The target is an AsnC/Lrp transcription regulator ligand binding domain-containing protein from Gammaproteobacteria.

Target sequence: MALLDGTKLNCGVTVFVSIRTNQHTAAWLKKFASVVTDFPEVVEFYRMSGETDYLLRVVVPDIAAYDNFYQRLIEAVDLSDVSSSFAMEQIKYTTSLPLNYA

Starting minibinder: SPLELLLRYGLQLLEVAMAKSDERIRRNSANLFSQIMRQVIREARAAGERALERQARRDYRRYRRLVREGRLSEAFAFGERAVRAEMRLLQ

Folding the sequences together gives this model.
Amino acid sequence: MALLDGTKLNCGVTVFVSIRTNQHTAAWLKKFASVVTDFPEVVEFYRMSGETDYLLRVVVPDIAAYDNFYQRLIEAVDLSDVSSSFAMEQIKYTTSLPLNYA
Amino acid sequence: SPLELLLRYGLQLLEVAMAKSDERIRRNSANLFSQIMRQVIREARAAGERALERQARRDYRRYRRLVREGRLSEAFAFGERAVRAEMRLLQ
């Protein structure tokens, strides 16, 4: 699979979105996962241990596009607590798995 | 630079925030801008930008008070002026 440079494709802003919810039913999770998966801006989606329930990696061309994404997200799913952090620098990125762990 | 990126993001964020009426959107923008302001202070200190660090700390205290009092429109307007002043110190 070819990796694309987001800055060359006008996808120069990465935002990590941490989500906490008081909704813990399987039905809610299934709907939430379906909704989030349909957002093309969401390039990674994780269920987390600890204080954060879900973590999204969101890629957009600029802050206005992020604001538009956020508005669509909160209109599509009732979320309790959402926190966003802009990625200031991508110090390392690879899709290669470390193969030396046995 | 990290400082230029943060200040640019801050202006863009405030521009879209001032155009919104939805309270959930505005509150998210207020919290995110607070994060940007705190990071500007950290980056200014790390870069040895003493005048900028002092100004950013004063601006953050004033902004935070407005947000705590629920005066989001005033907070956003002040934030925009603060970022522009901080950008001039950086140049």

All structures and binding effects described here are predicted by computation, and none is measured in a laboratory.

The predicted effect of L32R on binding is strongly unfavorable. In the parent, Leu32 on the binder's second helix rests against the target's strand residues Ser84 and Phe86. With arginine there, the binder cannot be placed reliably, probably because a charged group is costly to bury against this surface.

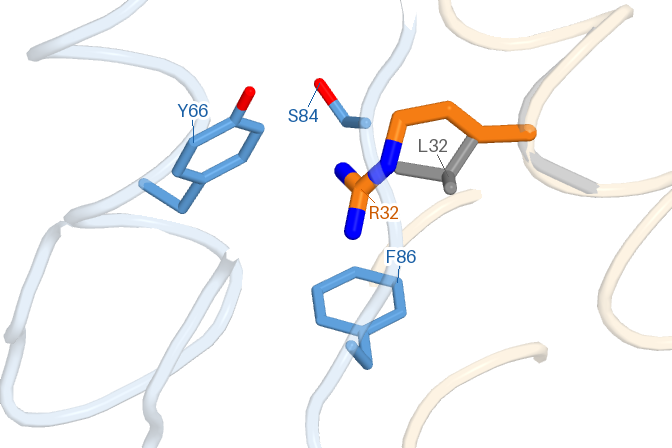
L32R, laid onto the parent's pose near target Tyr66, Ser84 and Phe86, with the old side chain gray, the new one orange and target residues blue. Throughout, dashed lines are the polar contacts of just the one model drawn; the text counts only contacts that most of the models share.

The modelled grip of the L5F+Q35R variant loosens sharply. Leu5, on the binder's first helix, ordinarily touches target Met88, while Gln35, on the second, hydrogen-bonds to the backbone of target Ser84. Both replacements are larger and either might fit poorly, but the variant's placement is too uncertain to say.

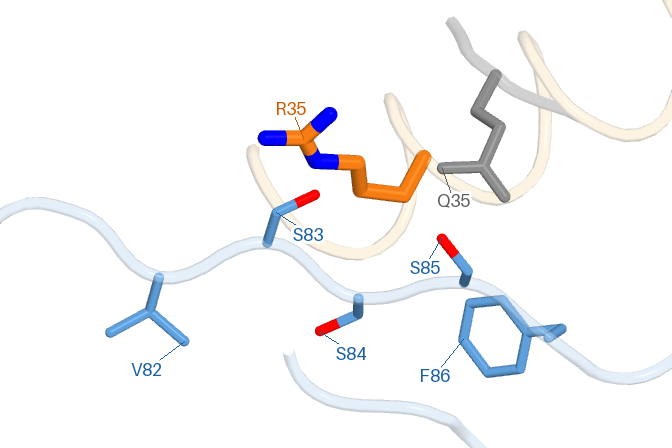
Q35R beside target residues Val82 through Phe86.

For predicted binding, L6K is very harmful. The binder's Leu6 also lies against target Met88, and lysine leaves the complex without a dependable arrangement. A charged tip is presumably a poor partner for the nonpolar methionine.

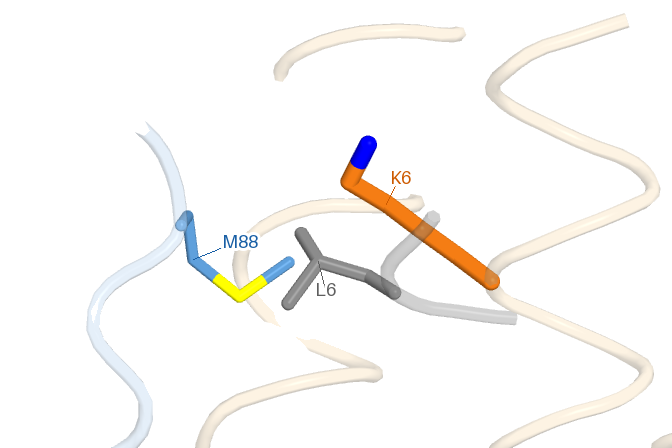
L6K beside target Met88.

Y9F+L13F probably brings a large loss in computed affinity. On the first helix, the parent's Tyr9 meets target Val13, Ile63 and Phe86, and its Leu13 adjoins the same Ile63. The variant finds no convincing position. The missing hydroxyl or the added ring could be responsible, so nonpolar character alone seems insufficient here.

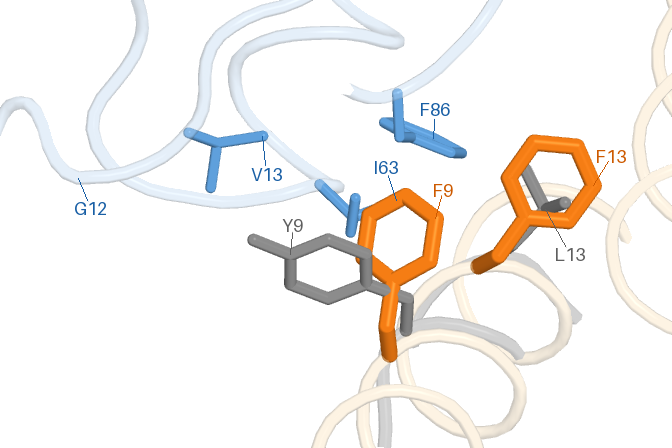
Y9F+L13F laid onto the parent's pose, with target Gly12, Val13, Ile63 and Phe86.

With K20H+E43M, predicted binding goes up greatly, and this variant becomes the parent. In the binder's connecting loop, Lys20 gives up a salt bridge to target Asp67 and a hydrogen bond to Gln71, while the incoming histidine hydrogen-bonds to Asp67. On the second helix, Met43 takes over the glutamate's contact with target Met88, plausibly a better nonpolar match.

The binder also shifts. Its first helix gains contacts with target Phe86, Met88 and Asp67, while its second loses some with Ile74, Tyr70 and Ser84. Neither mutation can be credited alone.

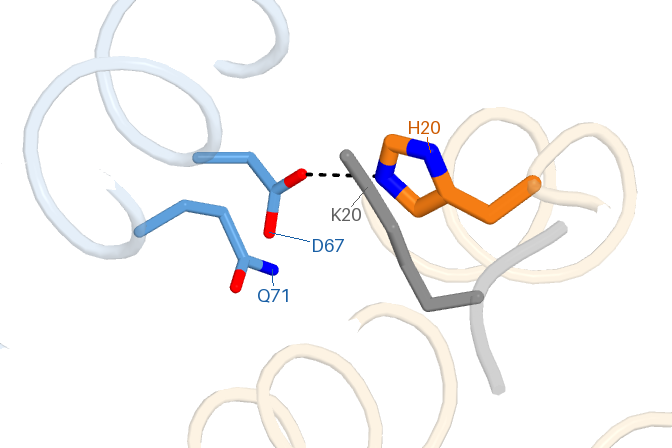
K20H beside target Asp67 and Gln71.

The computed effect of I25Y+I36F is essentially null. On the binder's second helix, Tyr25 keeps the isoleucine's contact with target Gln71, including a hydrogen bond through the backbone. Phe36 has no lasting contact, whereas Ile36 touches target Phe86. That contact may be dispensable, unless the two mutations offset each other.

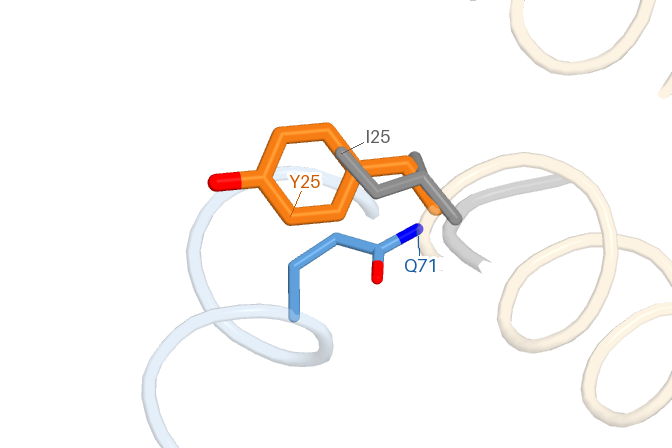
I25Y beside target Gln71.

The predicted hold of the N28H variant weakens greatly. The parent's Asn28, on the second helix, hydrogen-bonds to target Gln71 and lies against Ile74. Histidine bonds to Tyr70 instead, and the binder moves, losing Ile25's backbone bond to Gln71 and the contacts of Leu6 with Phe86 and Leu13 with Asp67. The compact amide seems to support an alignment that the ring cannot.

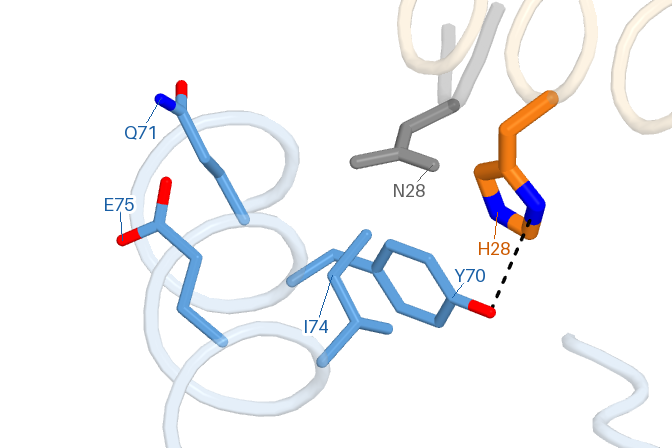
N28H among target Tyr70, Gln71, Ile74 and Glu75.

V16K+S29F is strongly detrimental to modelled binding. On the first helix, Lys16 retains the valine's contacts with target Ala64 and Asp67. On the second, Phe29 leans on target Tyr66 and Asp67 but cannot make the serine's hydrogen bonds to Asp67 and Gln71. The binder shifts, and its Arg24 loses a salt bridge to target Glu75. Burying Asp67 under a ring may be costly, though the lysine could also contribute.

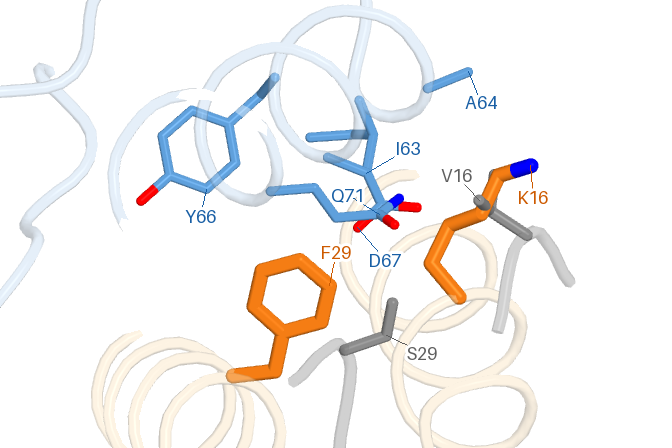
V16K+S29F with target Ile63, Ala64, Tyr66, Asp67 and Gln71.

S29H+Q39K probably makes no real difference to predicted affinity. The binder's His29 keeps the bond to target Asp67 but drops the one to Gln71. Farther along the helix, Lys39 only grazes target Met88, abandoning the glutamine's hold on Ser85 and Phe86. The binder resettles, and new contacts with target Asp67, Tyr70 and Ile74 may offset losses along its first helix. Position 29 can evidently take a ring, at least one able to hydrogen-bond.

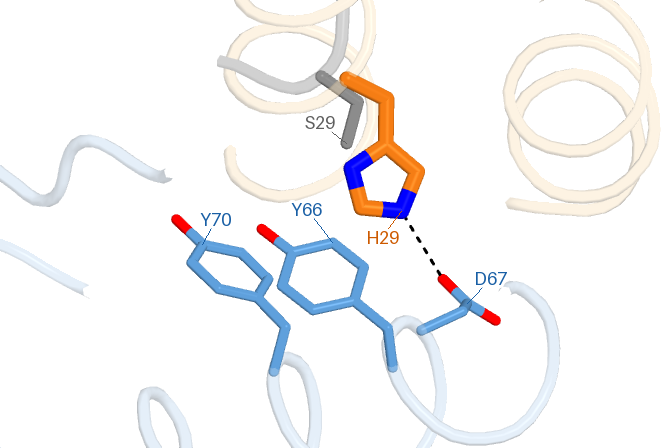
S29H near target Tyr66, Asp67 and Tyr70, with the old binder laid onto the new pose.

Computed binding rises with I25E, which joins K20H and E43M in the parent. The binder's Glu25 touches target Gln71 and bonds to it through the backbone just as isoleucine does, so the contacts do not explain the gain. A polar side chain may simply be more comfortable at this site.

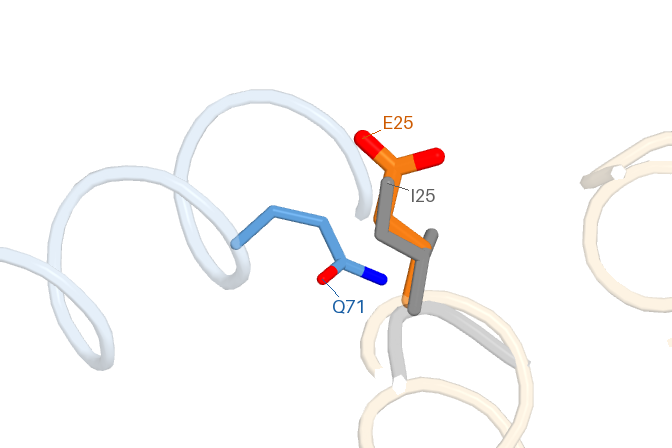
I25E beside target Gln71.

The expected effect of Y9K+Q39Y on binding is highly unfavorable. The parent's Tyr9 spans target Val13, Ile63, Phe86 and Met88, whereas lysine makes only glancing contact with this patch. The binder's Tyr39 keeps the bond to the backbone of target Ser84 and adds bonds to Ser83 and Ser85. Emptying the hydrophobic patch likely outweighs these additions, although the mutations are not tested separately.

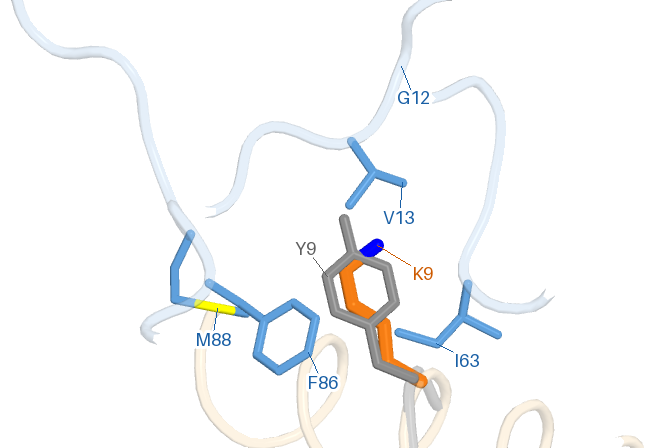
Y9K with target Gly12, Val13, Ile63, Phe86 and Met88.

The modelled grip of the L13V variant neither tightens nor loosens. The shorter binder side chain still reaches target Ile63 but no longer Asp67. Meanwhile, the binder's Leu32 picks up Asp67 and its Gln35 bonds to target Tyr70. A modest aliphatic group appears sufficient at position 13.

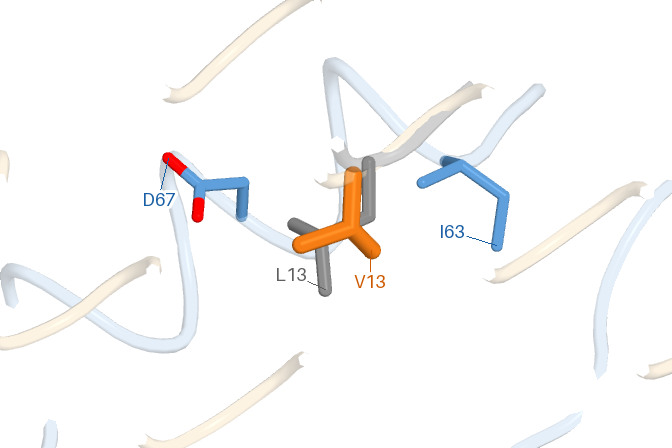
L13V beside target Ile63 and Asp67.

For predicted binding, R24L is inconsequential. At the start of the binder's second helix, the salt bridge from Arg24 to target Glu75 gives way to a faint touch on Gln71. The ion pair seems to add little, as is common where water competes for the charges.

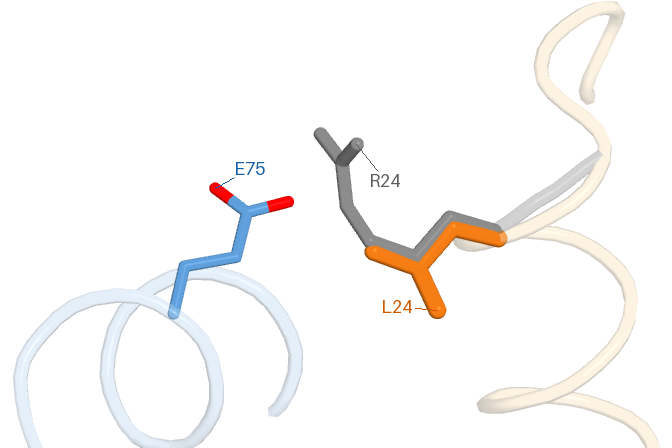
R24L beside target Glu75.

L13I+E25Q probably leaves computed affinity where it is. The binder's Ile13, like valine, keeps target Ile63 and releases Asp67, while Gln25 preserves the glutamate's interactions with target Gln71. The contact between binder Met43 and target Met88 also lapses without evident cost. The result suggests that position 25 does not require a negative charge.

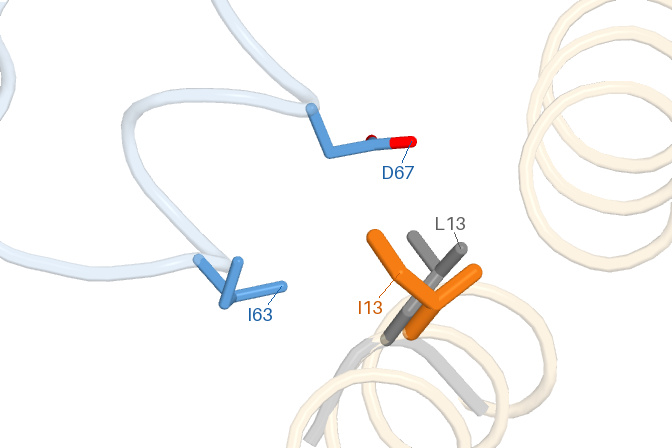
L13I beside target Ile63 and Asp67.

With Y9R+L32S, predicted binding goes down steeply. The binder's Arg9 reaches target Val13 and Ile63 but loses Phe86 and Met88. Its Leu32, which in this parent sits against target Tyr66 and Tyr70, shrinks to a serine that scarcely meets them. Binder Gln39 moves its backbone-directed bond from target Ser84 to Phe86. Both mutations remove nonpolar contact, and either could account for the drop.

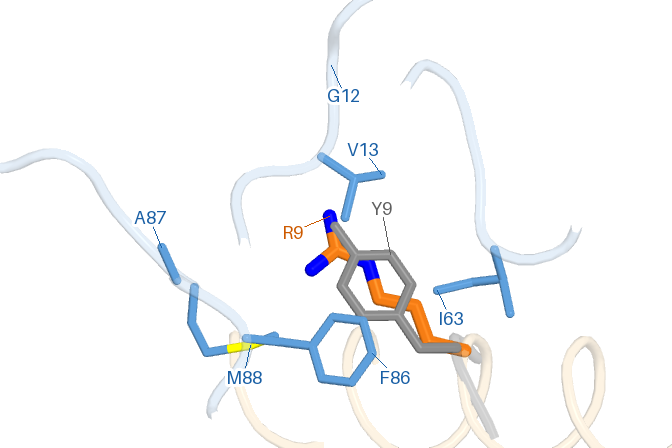
Y9R with target Gly12, Val13, Ile63, Phe86, Ala87 and Met88.

The modelled effect of I36E on binding is negligible. Glutamate still lies against target Phe86, perhaps using its methylene groups while the charge stays in water. The binder's Leu13 exchanges target Asp67 for Phe86, and its Gln35 gains a bond to Tyr70. A hydrophobic residue seems optional at position 36.

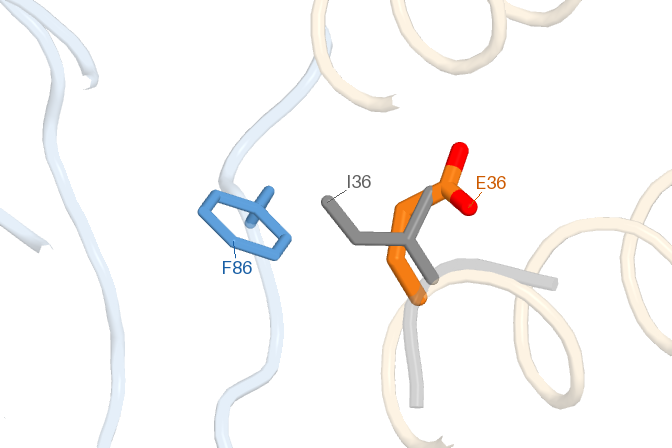
I36E beside target Phe86.

The predicted grip of the E25D+L32F variant slackens markedly. The binder's Asp25 keeps its interactions with target Gln71 but brings its carboxylate close to the like charge of Glu75. Phe32 retains target Tyr66 and Tyr70 and extends to Ser84 and Phe86. Repulsion, crowding by the ring or both may be at work, and the wider contact does not rescue the variant.

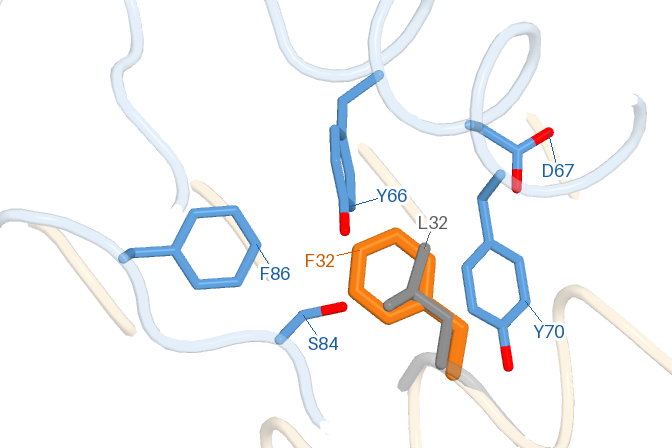
L32F among target Tyr66, Asp67, Tyr70, Ser84 and Phe86.

L6I has no appreciable consequence for computed binding. The binder's isoleucine meets target Phe86 and Met88 as leucine does. Set beside L6K, this suggests that nonpolar character matters more here than the exact branching.

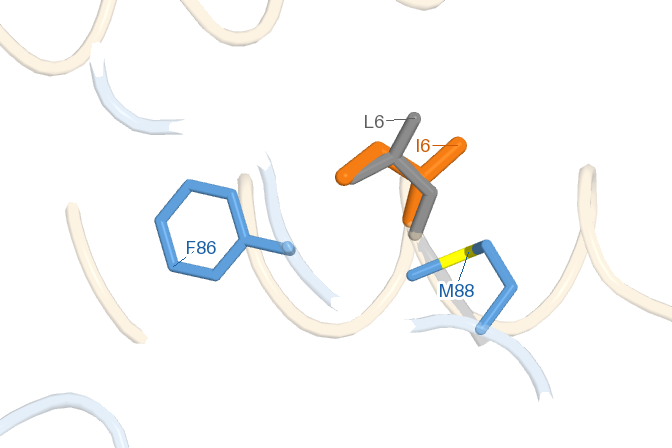
L6I beside target Phe86 and Met88.

The best design overall carries K20H+I25E+E43M. It is predicted to bind far better than the starting minibinder, and its interface is modelled with confidence.

Final sequence: SPLELLLRYGLQLLEVAMAHSDERERRNSANLFSQIMRQVIRMARAAGERALERQARRDYRRYRRLVREGRLSEAFAFGERAVRAEMRLLQ

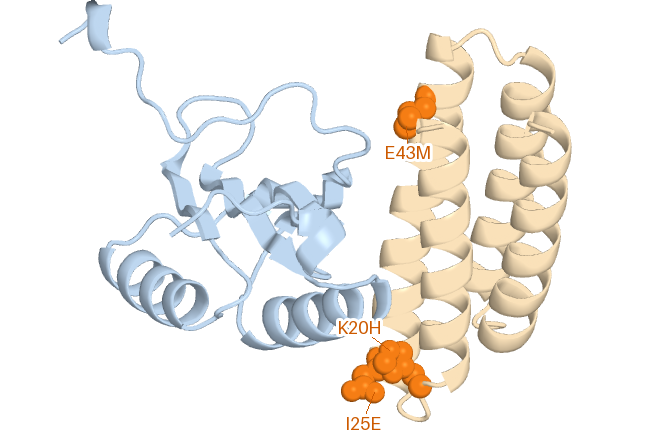
The final complex, with the target pale blue, the binder pale orange and the side chains that differ from the start as orange spheres.

The predictions favor a binder that covers the target's hydrophobic patch of Val13, Ile63, Phe86 and Met88. This means an aliphatic residue at binder position 6, tyrosine at 9, and leucine, isoleucine or valine at 13, with leucine at 32 against the target's Tyr66 and Tyr70. Around target Asp67 and Gln71, they favor hydrogen-bonding side chains: histidine at 20 (tested only with methionine at 43), asparagine at 28, serine or possibly histidine at 29, and glutamate or possibly glutamine at 25. Gln35, which bonds to the target's strand backbone, is worth keeping, while positions 24 and 36 appear permissive.

The predictions argue against lysine at 6, arginine at 32 and histidine at 28. On the weaker evidence of paired mutations, they also discourage replacing Tyr9, changing the size of the residue at 32, placing phenylalanine at 29 and bringing an aspartate close to target Glu75.